The starting design is a 67-residue minibinder that lays two helices against its target, an HxlR-family transcriptional regulator from Pacificimonas flava. All structures and binding effects described here are inferred by computation rather than observed.

Target sequence: MLGPKRFADLKRAMPGISAPVLSQRLKDLEEVGVLVRETMGPPVSAQVYRLTEWGLELEGVLQALGNWAVKSPFRDPDAPMAVTSLILSLRTMFSAEAAAEMAARIQLVLDGEPFRMLIENGTLEIDRGTEPSADAALAGTPDAIVAFVYNDIPLDRLERAGGLSASGDRRIIAALPSIFALLSG

Starting binder sequence: MSSEEKKEEKEKLVKFMKDILQHIRIILLLLAASKPDEKEREEAEKRFGAQYISLQSFVLDFLEKIR

This is the structural model for those sequences.
């Protein structure tokens, strides 16, 4: 289906978001007039979401906002993200709710520096060191980890580009965007 | 302000930024879907993806600096 999107389509495109949170975000946008919920007519009767004419006007606004963010004085476009900055980000953005039923030991290697990541019972521990009992391993640059975990860039695409490599239980690695994403609720 | 109050205020800010980014992501997904043909939709998805990455990276940098 092109144009209007069903709830399930949006949820699939926003890994880590819970259904109640997505429902609330859509209600917020509907209340202010940015989008509408519609029933598509026969032969398929489905609830879909589309932007209003006013909502479509946001394209230019959001493009300007994104361009502004690239120019942030906090960002050095020529400097790679520091390993310690990534570790702090992961601790901050961790969602205990999203990870509540996850248990994993992950060897994280950032620019060649090893870290142990333990996820259990909705908690996260990250410490420097090797993890001989790791269920999975993920190695790369901090920028590649950000691209994978926060920015919806597929794991296989980053692996082909050479910035990231994954081994062990790939289902565990594939779950990481759902528990660290800014979009998780 | 106490240490507990500072932690609570930061947690509220993180949640607020997450909520705003979720609203923005929905809008960008629907903007791309609104394009009239497949080539335009694919180009919009790439461009809006880059815009979203820029905003998300700004938020990550900002949250790191206020720790």
């Amino acid at each position: 289906m092109l144009g209007p999107k069903r709830f399930a389509d949006l949820k699939r495109a926003m890994p880590g978001i819970s259904a109640p949170v997505l429902s609330q975000r859509l209600k917020d946008l509907e209340e202010v007039g940015v989008l509408v919920r519609e029933t598509m007519g026969p032969p398929v009767s489905a609830q879909v979401y589309r932007l209003t004419e006013w909502g479509l006007e946001l394209e230019g606004v959001l493009q300007a906002l994104g361009n502004w963010a690239v120019k942030s004085p906090f960002r050095d476009p020529d400097a790679p993200m520091a390993v310690t900055s990534l570790i702090l980000s992961l601790r901050t953005m961790f969602s205990a709710e999203a990870a509540a039923e996850m248990a994993a030991r992950i060897q994280l290697v950032l620019d060649g520096e090893p870290f142990r990541m333990l996820i259990e019972n909705g908690t996260l521990e990250i410490d420097r060191g090797t993890e001989p009992s790791a269920d999975a391993a993920l190695a790369g640059t901090p920028d590649a980890i950000v691209a994978f975990v926060y920015n919806d860039i597929p794991l296989d695409r980053l692996e082909r580009a050479g910035g990231l490599s994954a081994s062990g239980d790939r289902r565990i690695i594939a779950a990481l965007p759902s528990i660290f994403a800014l979009l998780s609720g | 302000m106490s240490s507990e109050e500072k932690k609570e205020e930061k947690e509220k800010l993180v949640k607020f930024m997450k909520d705003i980014l979720q609203h923005i992501r929905i809008i960008l997904l629907l903007l791309a879907a609104s394009k009239p043909d497949e080539k335009e939709r694919e180009e919009a998805e790439k461009r809006f993806g880059a815009q979203y990455i820029s905003l998300q990276s700004f938020v990550l940098d900002f949250l790191e600096k206020i720790r």

The binder's first helix sets I24, I26, I27 and L28 to L31 against a largely nonpolar target surface that includes M14, L29, L51 and L62. Nearby, binder D19 forms a salt bridge with target R25. On the second helix, binder R47 pairs with target E59, L55 rests on target L65 and G66, and F58 meets target W68 and F74.

The first trial, H23Y, is expected to enhance affinity. Like the histidine, the tyrosine lies against target R25, D28 and L29 and hydrogen-bonds to D28. Its larger ring may cover this partly charged patch better while preserving the polar contact. Elsewhere, binder L30 gains target Y49 and binder Q22 stops packing against target R25. This variant becomes the current lead.

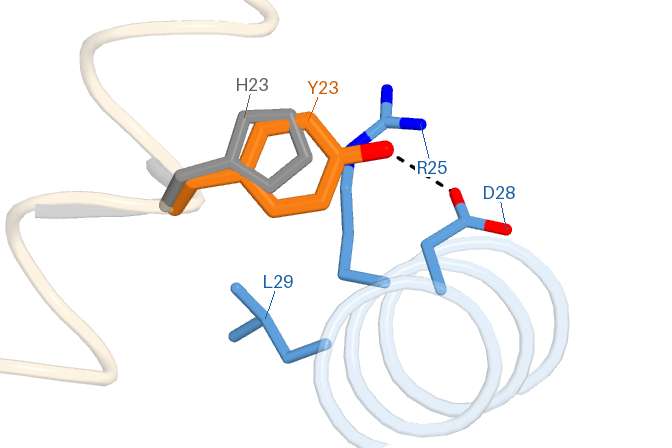
H23Y beside target R25, D28 and L29, with the old side chain gray, the new one orange and target residues blue. These views use one predicted model apiece and draw its polar contacts as dashes; some don't hold up in repeat predictions, and the text doesn't count them.

With L31Y, predicted affinity falls sharply. Tyrosine retains the leucine's contacts with target L51, L56 and E59 and adds a hydrogen bond to E59. However, salt bridges disappear between binder K35 and target E59, and between binder D61 and target R75. The ring may be too bulky here, and its hydroxyl may compete with the lysine. Leucine stays.

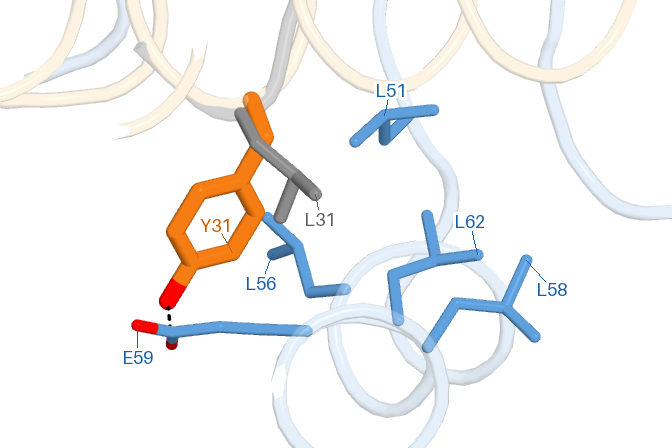
L31Y among target L51, L56, L58, E59 and L62.

K46V+Q51I+L55I is expected to strengthen binding. Binder position 46 has no lasting target contact as either residue, I51 lies on target Q63 as the glutamine did, and I55 touches target G66 as well as L65. Binder R47 also gains a hydrogen bond to target Q63, and binder S54 settles against G66. The isoleucines may give a snugger nonpolar fit, though no single mutation can be credited. All three enter the current lead.

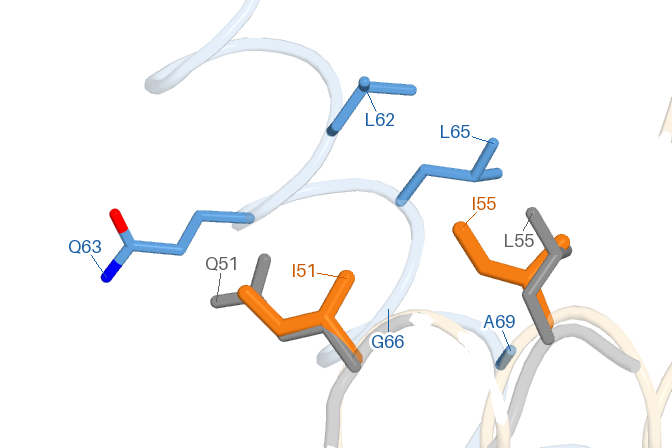
L55I and Q51I with target L62, Q63, L65, G66 and A69.

Q22E leaves predicted affinity essentially unchanged. Both side chains rest on target M14 and I17, and the glutamine's hydrogen bond to target R25 becomes a salt bridge. The stronger attraction may be offset by the cost of removing water from a charged group. The current lead keeps glutamine.

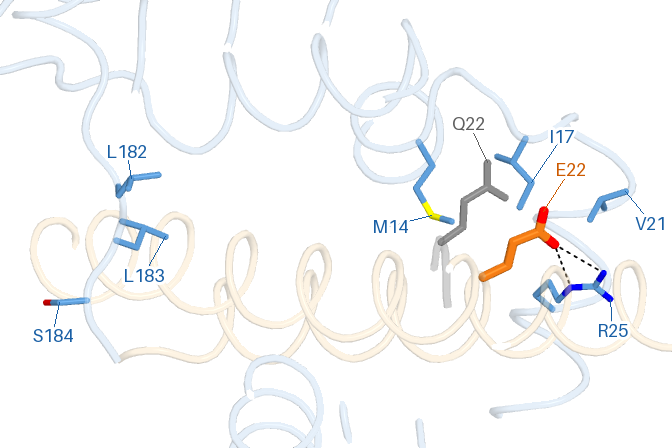
Q22E near target M14, I17, V21, R25 and L182 to S184.

An increase in affinity is expected from D19T+L60T. At binder position 19, a hydrogen bond replaces the salt bridge to target R25, while T60 contacts target T92 where leucine met S89. Binder R25 and Y52 now reach target L183, binder D61 touches target F74, and binder K15 no longer lies close to the similarly charged target R25. The smaller side chains may let the helices settle more favorably, but their contributions cannot be separated. Both join the current lead.

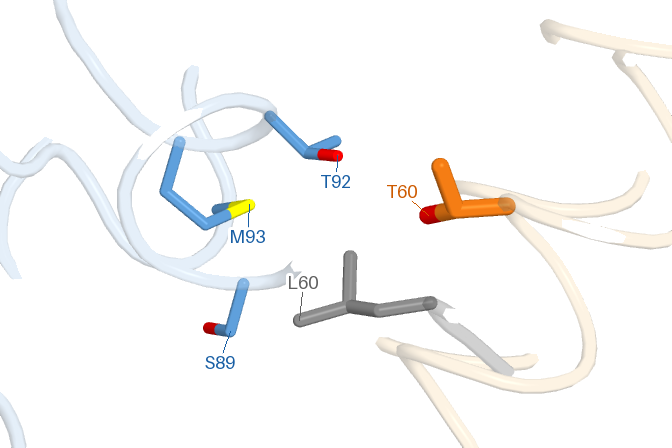
L60T beside target S89, T92 and M93.

I53F+I55Y is expected to reduce affinity. F53 touches target V146 and Y150, just as isoleucine does. Y55 keeps target L65 and G66, reaches L62 and hydrogen-bonds to its backbone. The contacts alone do not explain the decline, although one or both rings may crowd the interface. Neither mutation is kept.

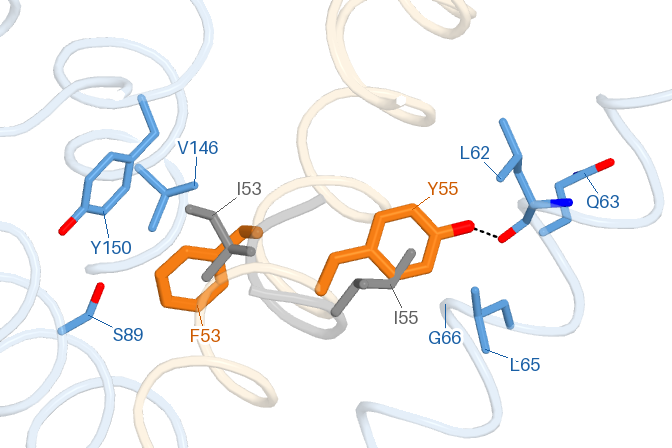
I55Y and I53F with target L62, Q63, L65, G66, S89, V146 and Y150.

E43R makes no appreciable difference to predicted binding. Neither side chain stays in contact with the target, which probably explains why reversing the charge matters so little. Binder Y52 loses its contact with target L183, and the mutation is set aside.

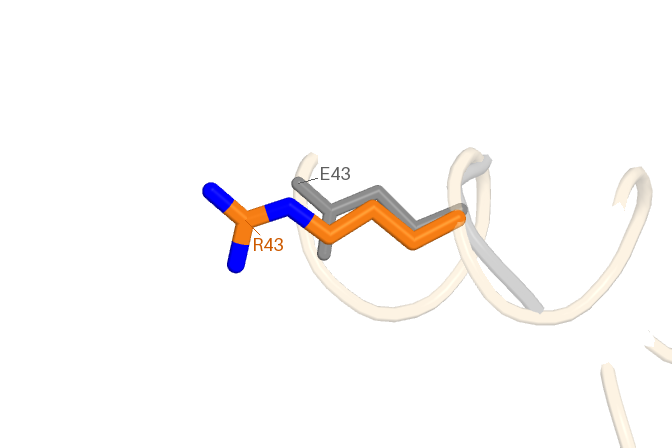
E43R, with the old binder laid onto the new pose and no target residue near enough to draw.

For E42Y, expected affinity holds level. The glutamate lies against target R157 in a salt bridge, whereas tyrosine finds no stable partner, and binder Y52 again leaves target L183. The salt bridge therefore seems to contribute little, perhaps because water competes for both charges. The current lead retains E42.

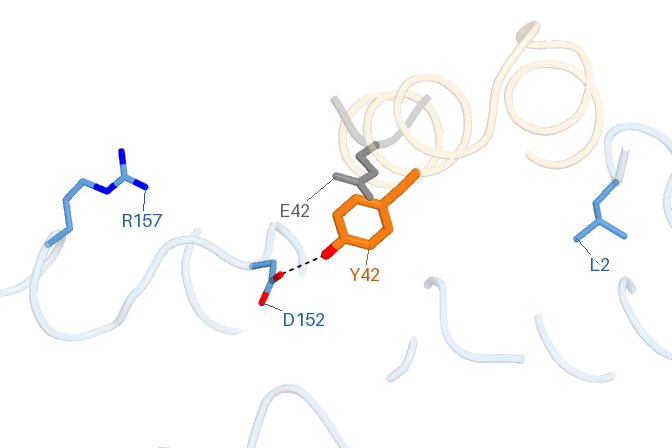
E42Y near target L2, D152 and R157.

S54Q is expected to leave binding much as it is. Serine touches target G66, and the longer glutamine extends to V70 as well. There appears to be room for it, but a polar amide may gain little from meeting valine. Serine remains.

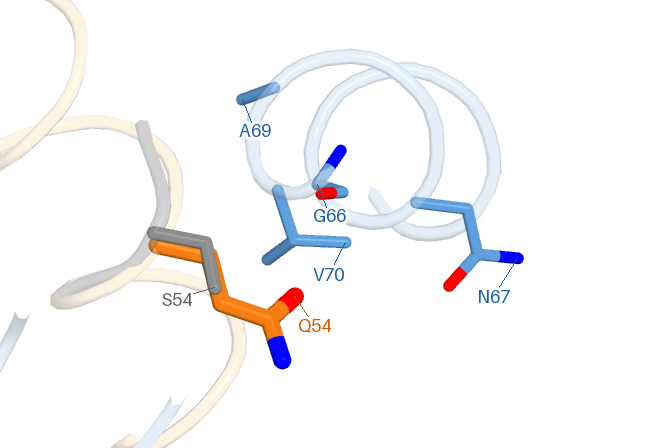
S54Q beside target G66, N67, A69 and V70.

Predicted affinity stays about the same with A50I. Alanine only grazes target D143, while isoleucine sits against both D143 and V146. Meanwhile, binder Q22, R25 and Y52 all lose target L183, so the local gain may be canceled elsewhere. The mutation is not adopted.

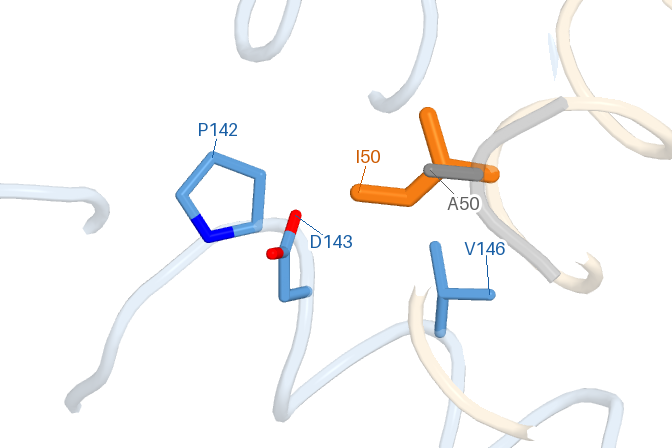
A50I with target P142, D143 and V146.

L29I has a neutral predicted effect. Either isomer at this binder position contacts target L10, A13 and M14, suggesting that the patch accepts a nonpolar side chain of this size with either branching pattern. The current lead is unchanged.

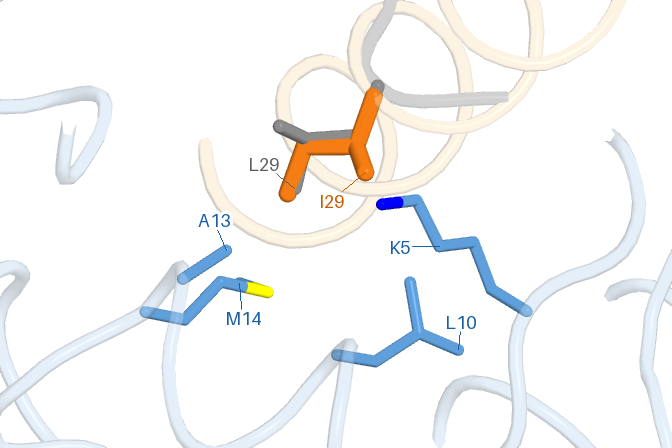
L29I among target K5, L10, A13 and M14.

K39R+E43R+I53S is not expected to shift affinity appreciably. Binder positions 39 and 43 lack persistent target contacts before and after. Serine at 53 gives up the isoleucine's packing against target V146 and Y150, and binder Y52 loses target L183. Unless the arginines compensate, these contacts seem dispensable. None of the three is carried forward.

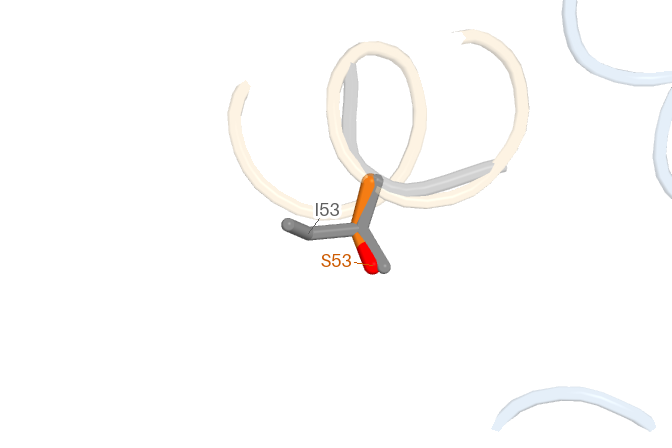
I53S, with the old binder laid onto the new pose and no target residue within drawing range.

E43R+F48Y yields about the same predicted affinity as the current lead. Binder R43 again has no regular partner. Y48 lies on target E59 as phenylalanine does and adds a hydrogen bond, while binder Q22, R25 and Y52 lose target L183. The hydroxyl may simply exchange bonds to water for a bond to the target. The pair is not retained.

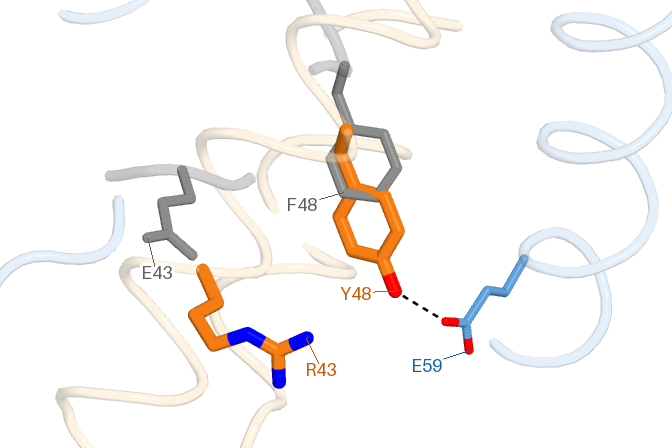
F48Y and E43R with target E59.

Combining Q22E+S54Q produces no clear change in expected affinity. Binder E22 again forms a salt bridge with target R25, and Q54 reaches target V70. Binder positions 22, 25 and 52 lose target L183, and binder I55 loses target G66. Each mutation was neutral alone, and together they also leave the current lead in place.

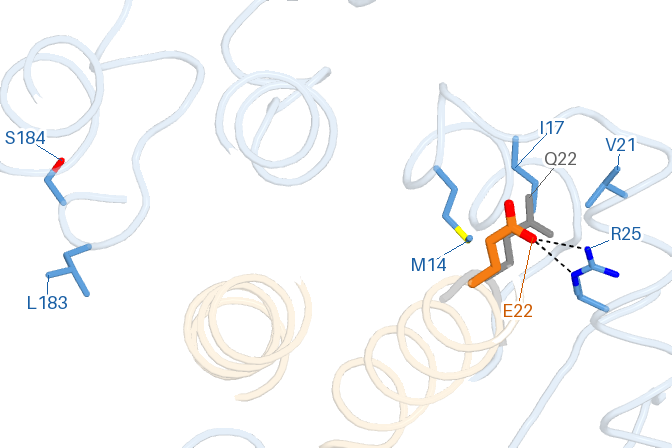
Q22E beside target M14, I17, V21, R25, L183 and S184.

I26V+L28V+Y52V is expected to weaken binding. Binder V26 keeps target M14 and L29 but no longer reaches L22, R25 or L26. V28 only brushes target L62, and V52 loses the tyrosine's contacts with target L182 and L183. Binder I27 and I55 also lose target L62 and G66, respectively. New contacts appear, including a backbone hydrogen bond between binder A33 and target G3, but probably cannot make up for the thinner nonpolar packing. The loss cannot be assigned to any one valine, and all three are dropped.

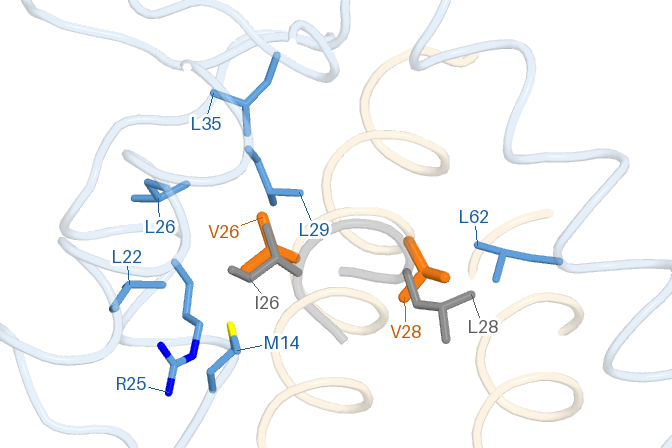
I26V and L28V with target M14, L22, R25, L26, L29, L35 and L62.

The best design overall is D19T+H23Y+K46V+Q51I+L55I+L60T. It has a confidently modelled interface and is expected to bind much more strongly than the starting design.

Final binder sequence: MSSEEKKEEKEKLVKFMKTILQYIRIILLLLAASKPDEKEREEAEVRFGAIYISIQSFVTDFLEKIR

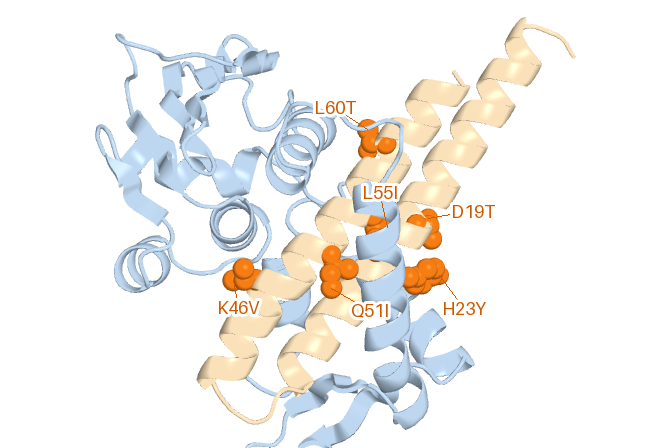
The final complex, with the target pale blue, the binder pale orange and side chains that differ from the start as orange spheres.

For this target, the predictions favor an aliphatic face on the binder's first helix. Binder I26 spans target M14, L22, L26 and L29, binder I24, I27 and L28 gather on target L62, and binder L31 meets target L51 and L56. Binder position 29 accepts leucine or isoleucine. Beside this face, tyrosine is preferred to histidine at 23, where it combines packing with a hydrogen bond to target D28.

On the second helix, the favored design has isoleucines at 51 and 55 against target Q63 to G66, introduced together with V46. Threonines at binder positions 19 and 60 are likewise supported only as a pair. Binder F58 covers target W68 and F74, and binder K35 and R47 supply positive charge to target E59, although these residues were never varied.

The predictions argue against tyrosine at binder position 31, aromatic rings at 53 and 55 together, and shrinking 26, 28 and 52 together to valine. They show little reward for changing charge at 22, 42 or 43, or for enlarging 48, 50 or 54. Above all, they favor well-fitted nonpolar side chains, with an added hydrogen bond or salt bridge being no assurance of higher predicted affinity.